# Side-chain substitutions in a minibinder for a YbjQ family protein

The target was a YbjQ family protein from Desulfovibrionaceae.

Target sequence: MFFLLGGNSEKKARKAEKKQRRKSGELTERAREIFMAGRFPVVTTHEVEGRRIAKVLGLVCCRGFDSEETFFGMACRAMNKGAQAIVGYNENVAFHPDGSKYFSCYGTAVMFEYDPNERDALPLMLQHRFRSMQDDGQGDEDVF

Starting binder: SLYDLLANMEVEEFLQFFDFVHDIYMERKRKSGGSKKAKEALRRFRRAMMKIGEMKYGIDLKRD

In silico complex, binder last:
Amino acid sequence: MFFLLGGNSEKKARKAEKKQRRKSGELTERAREIFMAGRFPVVTTHEVEGRRIAKVLGLVCCRGFDSEETFFGMACRAMNKGAQAIVGYNENVAFHPDGSKYFSCYGTAVMFEYDPNERDALPLMLQHRFRSMQDDGQGDEDVF
Amino acid sequence: SLYDLLANMEVEEFLQFFDFVHDIYMERKRKSGGSKKAKEALRRFRRAMMKIGEMKYGIDLKRD
Repeated sequence: MFFLLGGNSEKKARKAEKKQRRKSGELTERAREIFMAGRFPVVTTHEVEGRRIAKVLGLVCCRGFDSEETFFGMACRAMNKGAQAIVGYNENVAFHPDGSKYFSCYGTAVMFEYDPNERDALPLMLQHRFRSMQDDGQGDEDVF
Repeated sequence: SLYDLLANMEVEEFLQFFDFVHDIYMERKRKSGGSKKAKEALRRFRRAMMKIGEMKYGIDLKRD
């Protein structure tokens, strides 16, 4: 009865995948809220005026068929790395042979030097863990 | 765990996180009502961060 031994592993993998999709959607919506509040600069220049860059976290990019979904996918990936801004932002639009549009958004994720007078965004996962601790009082850990 | 993240933070990230926690602590002190258990848990966590700041970074995080 060898075929049933694989079923539990597949079921467990499907549950983990479903849970990850829900977390990803929640994190992307949180990223959108932070950006829309003006708390996460995305600029085409190499600097953000009035702020000093302490760390370059590296390239972030996202591709997709919807311009907003692609942009906030990129922003979410940056915030998940702990970024506080994206510099050197650029985007491209390409056409598939079927005529549909294909969007590519990218830039350099950075962290600023600490300034007690600024309210920089915290890494999304840190915010999520803190809220989980506060909601339950028990400190459930999220599985990534 | 959250405490594992605190242990591995650099000082600048730790200070940003403490500011976030302190702001929430102060905001909840102003509100009437709410769970006493949740307020005490937040107070304990903030206090733990203050101890870590002193022990690990030598920083006085007392704020009135």

All structures and binding effects here were computed rather than measured, and may be mistaken.

## The binder helices facing target Phe130 and Tyr114

Trial 1 changed binder Leu5 to Ile and Ile24 to Glu; the original residues packed against target Arg129 and Phe130, respectively. Per the model, the pair probably raised affinity, and the variant became the current lead. Both new side chains kept the same partners, so the contacts did not explain the gain.

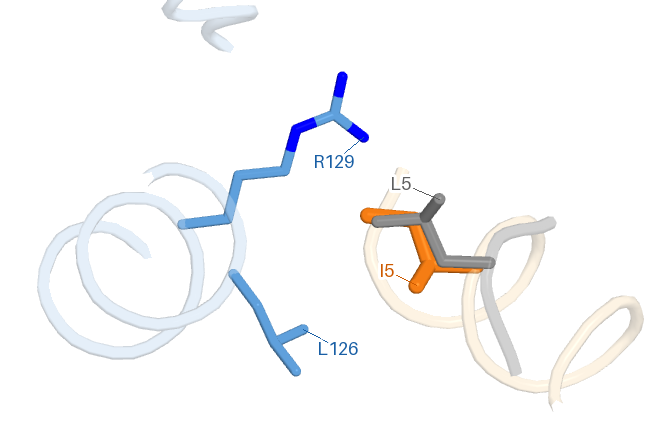
Leu5 to Ile, with the old side chain gray, the new one orange, and target Leu126 and Arg129 blue. Dashes in these pictures mark polar contacts in a single prediction; some don't hold up in repeat predictions, and the text doesn't count them.

Trial 2 combined Leu15 to Tyr, Phe20 to Thr, Phe45 to Met and Asp64 to Asn. Leu15 had touched target Tyr114, both phenylalanines met target Phe130, and Asp64 had no steady partner. The predicted effect on binding was strongly negative. No reliable complex emerged, perhaps because two aromatic surfaces had been removed.

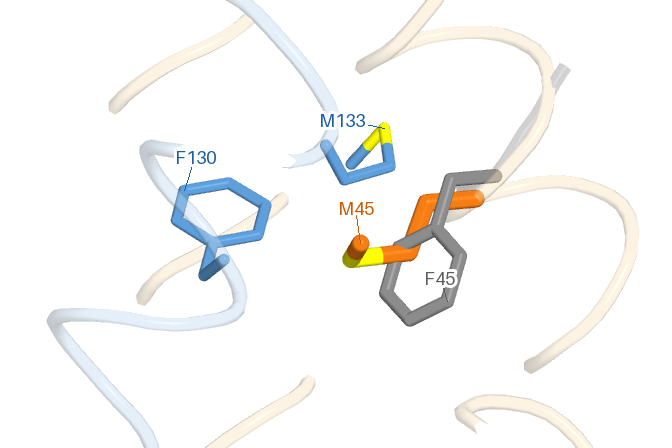
Phe45 to Met, overlaid on the current lead's pose, with target Phe130 and Met133.

Trial 3 made Gln16 to Glu, Val21 to Gln, Ser32 to Ala and Arg46 to Tyr. Gln16 had hydrogen-bonded to target Gln84 and Val21 touched target Phe130; the others lacked stable contacts. For modelled binding, the set was very harmful. The binder's position became uncertain, possibly because a polar amide at position 21 suited the target's aromatic ring poorly.

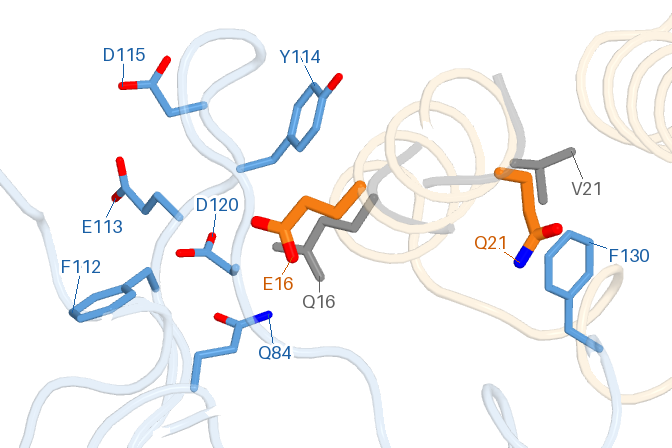
Gln16 to Glu and Val21 to Gln, overlaid on the current lead's pose, near target Gln84, Tyr114 and Phe130.

## The second and third binder helices

Trial 4 paired Glu13 to Gln with Phe45 to Leu. Glu13 had grazed target Met111, while Phe45 lay against target Phe130 and Met133. The computed consequence for complex formation was a large loss. No dependable pose remained; leucine may have covered this hydrophobic patch less well than a ring.

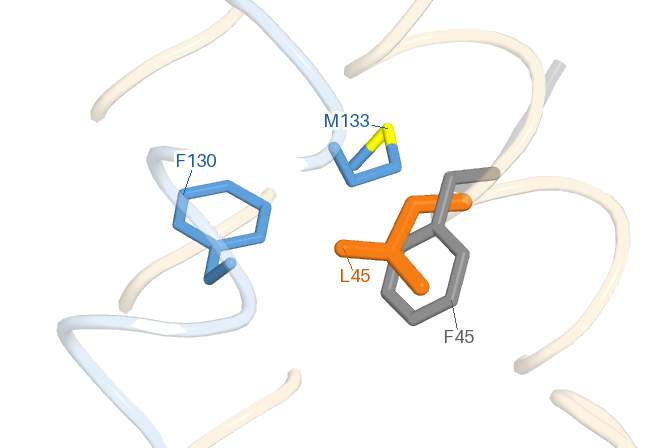
Phe45 to Leu, superposed on the current lead, with target Phe130 and Met133.

Trial 5 paired Glu13 to Gln, again beside target Met111, with Leu42 to Phe, where leucine had touched target Phe130. The result was greatly weakened predicted binding. The binder could not be placed reliably, and the earlier contacts offered no clear reason.

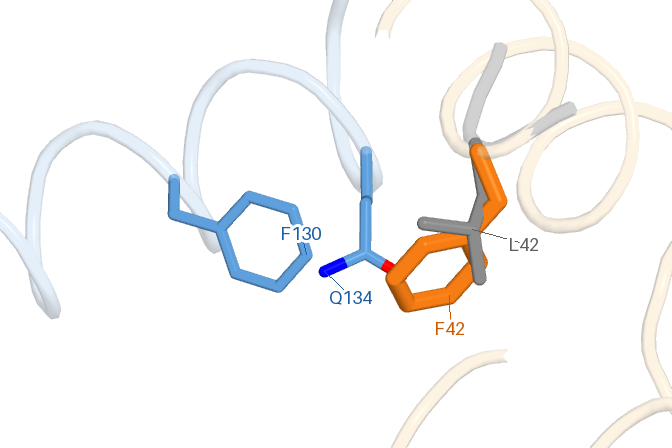
Leu42 to Phe, superposed on the current lead, with target Phe130 and Gln134.

Trial 6 introduced Glu10 to Pro, Gln16 to Tyr, Phe20 to Gln and Tyr57 to Pro. Only Gln16, at target Gln84 and Tyr114, and Phe20, at target Leu122 and Phe130, had steady contacts. According to the model, affinity probably fell sharply. The pose was unresolved; both the lost Phe20 ring and a proline inside the third helix were plausible causes.

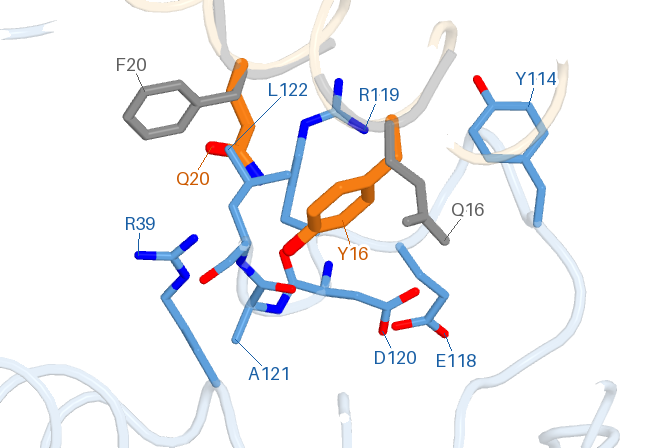
Gln16 to Tyr and Phe20 to Gln, overlaid on the current lead's pose, near target Tyr114, Arg119 and Leu122.

Trial 7 changed Leu15 to Tyr and Gln16 to Asp, both previously against target Tyr114, plus Phe20 to Glu and Phe45 to Met, both against target Phe130. The expected effect on binding was markedly negative. No convincing arrangement appeared, suggesting that acidic groups and methionine could not replace the aromatic packing.

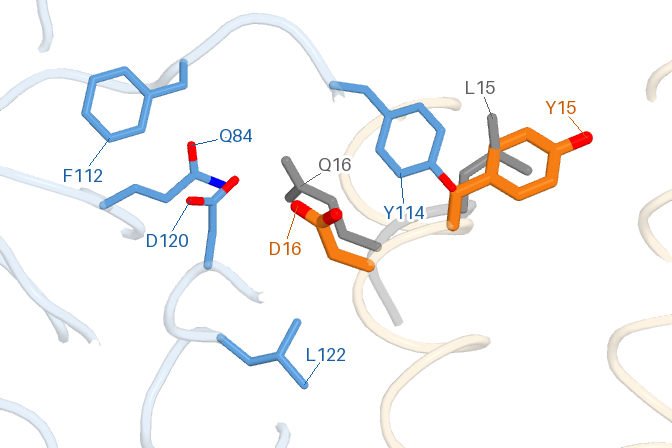
Leu15 to Tyr and Gln16 to Asp, superposed on the current lead, near target Gln84, Phe112 and Tyr114.

Trial 8 altered two residues touching target Phe130: Leu42 to Phe and Phe45 to Ala. For predicted binding, this was highly damaging. The complex was poorly defined; a ring added at position 42 apparently did not compensate for one removed at 45.

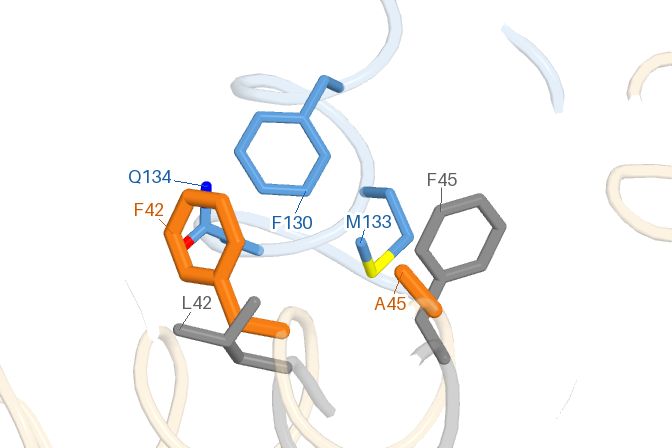
Phe45 to Ala and Leu42 to Phe, overlaid on the current lead's pose, with target Phe130, Met133 and Gln134.

## The first binder helix and the adjoining loop

Trial 9 combined Tyr3 to Val, Glu10 to Pro, Glu13 to Gln and Leu42 to Phe. Tyr3 and Glu10 had no steady partners, Glu13 brushed target Met111, and Leu42 met target Phe130. Modelled complex formation showed a large gain, and all four substitutions entered the current lead.

The pose shifted. Val3 formed a backbone hydrogen bond with target Val143 and packed against it and target Phe144. Pro10 rested on target Ala54, Lys55 and Met111. Gln13 hydrogen-bonded to target Gln84 and the backbone of target Phe112, while Phe42 stayed on target Phe130. Binder Leu2 left target Met133 for Asp142 and Val143, and binder Ile5 left target Arg129 for Lys81.

Glutamine can donate hydrogen bonds where glutamate cannot, and proline can stiffen a loop, so both may have supported the shift. Yet Pro10, Gln13 and Phe42 had each appeared in losing variants, and Val3 was never tested alone. The credit belonged to the combination.

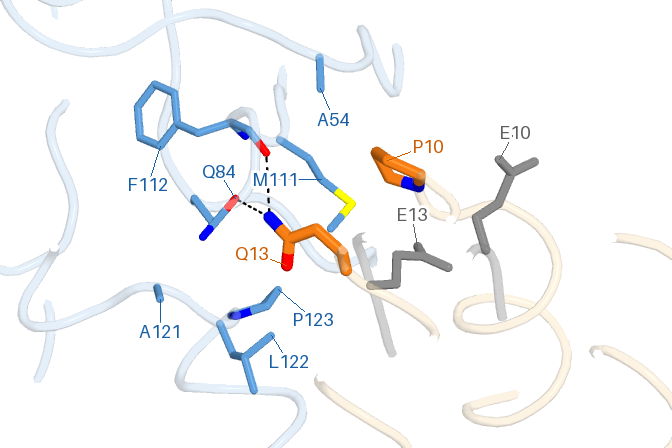
Glu13 to Gln and Glu10 to Pro, near target Ala54, Gln84, Met111 and Phe112.

Trial 10 made Pro10 to Ser, Gln16 to Asp, Val21 to Leu and Lys37 to Glu. The first three had contacted target Met111, Tyr114 and Phe130, respectively; Lys37 had no regular partner. Computed binding was much weakened. No trustworthy pose resulted, perhaps because serine loosened the loop or the shorter aspartate could not reach target Tyr114.

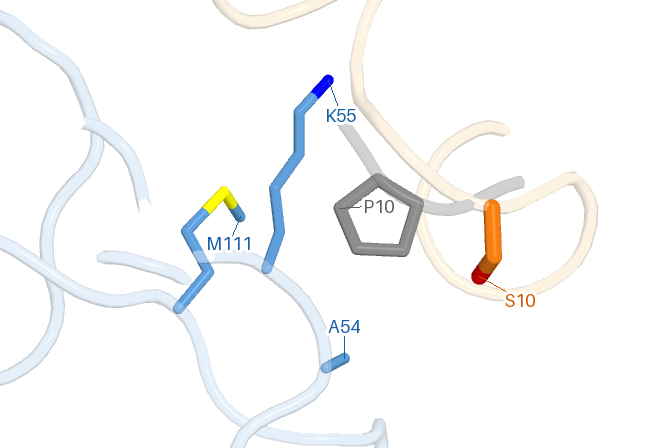
Pro10 to Ser, superposed on the current lead, with target Ala54, Lys55 and Met111.

Trial 11 reverted Val3 to Tyr, Gln13 to Glu and Glu24 to Ile, and added Phe20 to Ile. Val3 had engaged target Val143, and Gln13 target Gln84. Phe20 and Glu24 both met target Phe130, and Glu24 now formed a salt bridge with target Arg131. Per the model, affinity probably dropped steeply. Placement became unreliable, plausibly because an amide, a charge pair and a ring disappeared together.

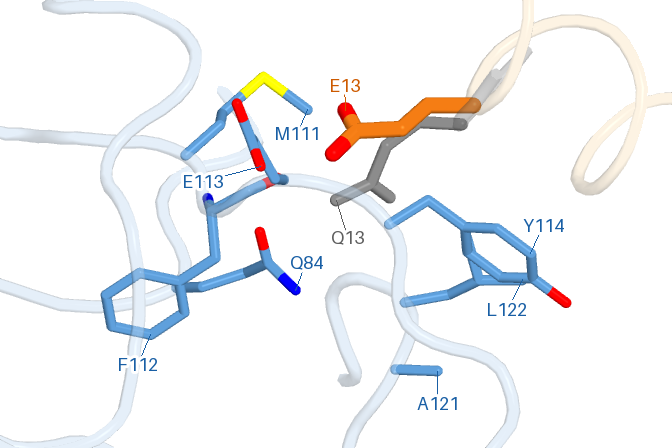
Gln13 to Glu, near target Gln84, Met111 and Phe112.

Trial 12 paired Val3 to Tyr with Phe20 to Met. Valine had touched target Val143 and Phe144, and phenylalanine target Gln127, Phe130 and Arg131. The predicted effect on binding was negative, though less severe. Tyr3 only skimmed target Asp142, Met20 retained just target Phe130, and binder Arg28 lost its salt bridge to target Asp135. New packing elsewhere, including binder Phe42 on target Met133, apparently did not compensate.

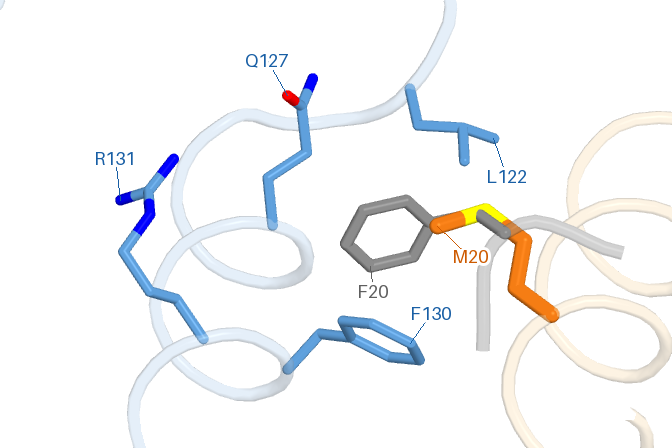
Phe20 to Met, with target Leu122, Gln127, Phe130 and Arg131.

Trial 13 combined Val3 to Tyr with Phe45 to Leu. Both old residues had packed against target Val143 and Phe144, and Phe45 also met target Phe130 and Met133. For modelled binding, the pair was very harmful. No clear pose survived, possibly because both substitutions disturbed packing around the target's C-terminus.

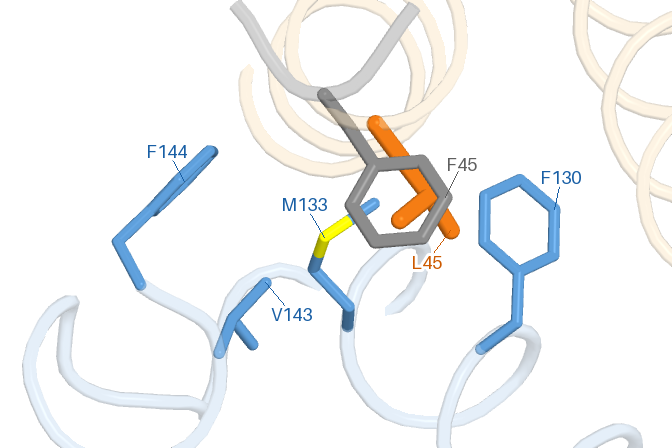
Phe45 to Leu, overlaid on the current lead's pose, with target Phe130, Met133, Val143 and Phe144.

## The polar rim and hydrophobic center

Trial 14 introduced Glu12 to Asp, Val21 to Leu, Arg28 to Lys and Ala48 to Lys. The old residues had met target Tyr114, Phe130, Asp135 and, faintly, Phe144, respectively. Predicted complex formation suffered a large loss. Asp12 scarcely reached target Tyr114, and Lys28 kept the salt bridge to target Asp135 but lost arginine's hydrogen bond to the backbone of target Arg131. Although Leu21 and Lys48 packed against their partners, binder Phe20 left target Phe130 and binder Val3 lost its packing on target Val143. Several small mismatches may have added up.

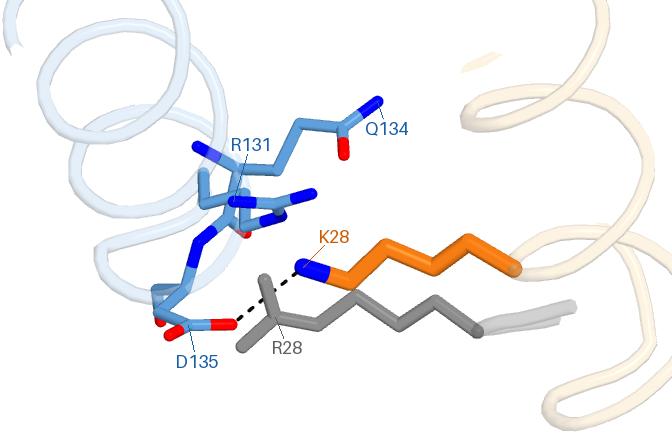
Arg28 to Lys, with target Arg131, Gln134 and Asp135.

Trial 15 made Ser1 to Trp, Gln16 to Val, Arg44 to Leu and Phe45 to Trp. Gln16 had hydrogen-bonded to target Tyr114; the others touched target Phe144, with Arg44 also pairing with target Asp140. The consequence was far weaker expected binding. The geometry was uncertain, but lost polar bonds and crowding by tryptophan were reasonable explanations.

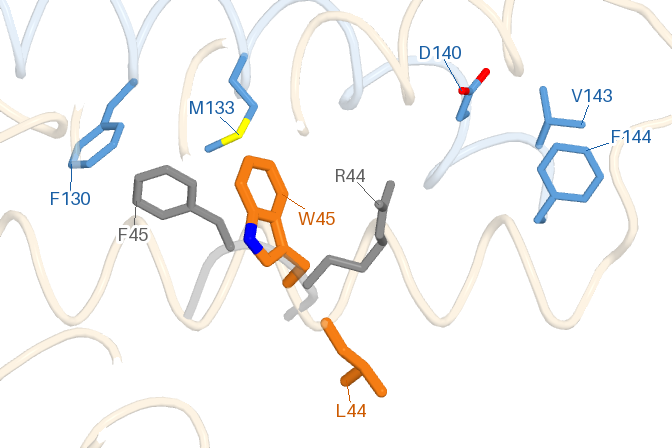
Phe45 to Trp and Arg44 to Leu, near target Phe130, Asp140 and Phe144.

Trial 16 changed Ile5 to Trp, Gln13 to Ser, Phe20 to Arg and Phe42 to Thr. Ile5 had touched target Lys81 and Leu126, Gln13 bonded to target Gln84, and both phenylalanines met target Phe130. By the model's estimate, affinity probably declined greatly. No credible complex formed; serine may have been too short, and arginine may have repelled target Arg131.

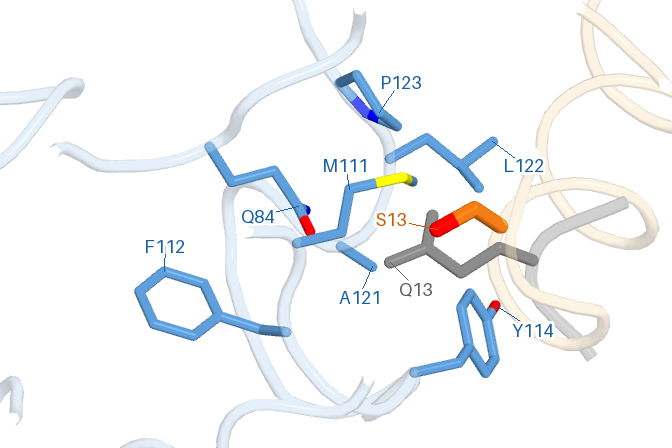
Gln13 to Ser, superposed on the current lead, near target Gln84, Met111 and Phe112.

## The whole interface

The best design came from trial 9 and was predicted to bind far better than the start, with a confidently modelled interface. It carried Tyr3 to Val, Leu5 to Ile, Glu10 to Pro, Glu13 to Gln, Ile24 to Glu and Leu42 to Phe.

Final binder: SLVDILANMPVEQFLQFFDFVHDEYMERKRKSGGSKKAKEAFRRFRRAMMKIGEMKYGIDLKRD

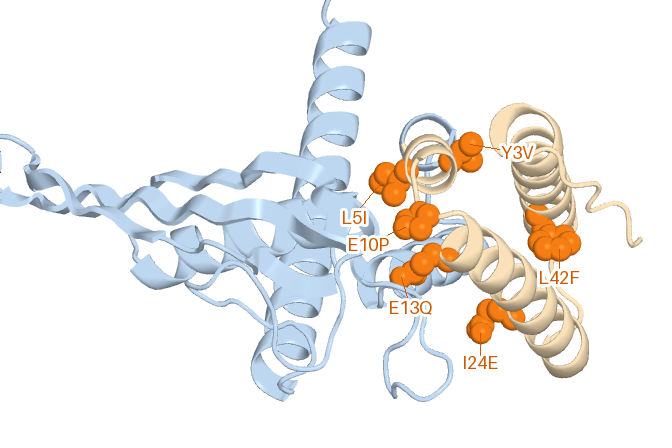
The final complex, with the target pale blue, the binder pale orange, and side chains that differ from the start as orange spheres.

Because substitutions always came in groups, preferences at single positions remained inferences. The predictions favored a hydrophobic cluster of binder Phe20, Val21, Phe42 and Phe45 around target Phe130. They also favored a compact Val3 against target Val143 and Phe144, and a rigid Pro10 beside target Met111. Around these, they favored amides at binder positions 13 and 16 for target Gln84 and Tyr114, and complementary charges: binder Glu24, Arg28 and Arg44 opposite target Arg131, Asp135 and Asp140.

The predictions argued against restoring Tyr3, shortening the polar side chains at the rim and, most consistently, replacing binder Phe20 or Phe45. Every variant that replaced either phenylalanine fared worse.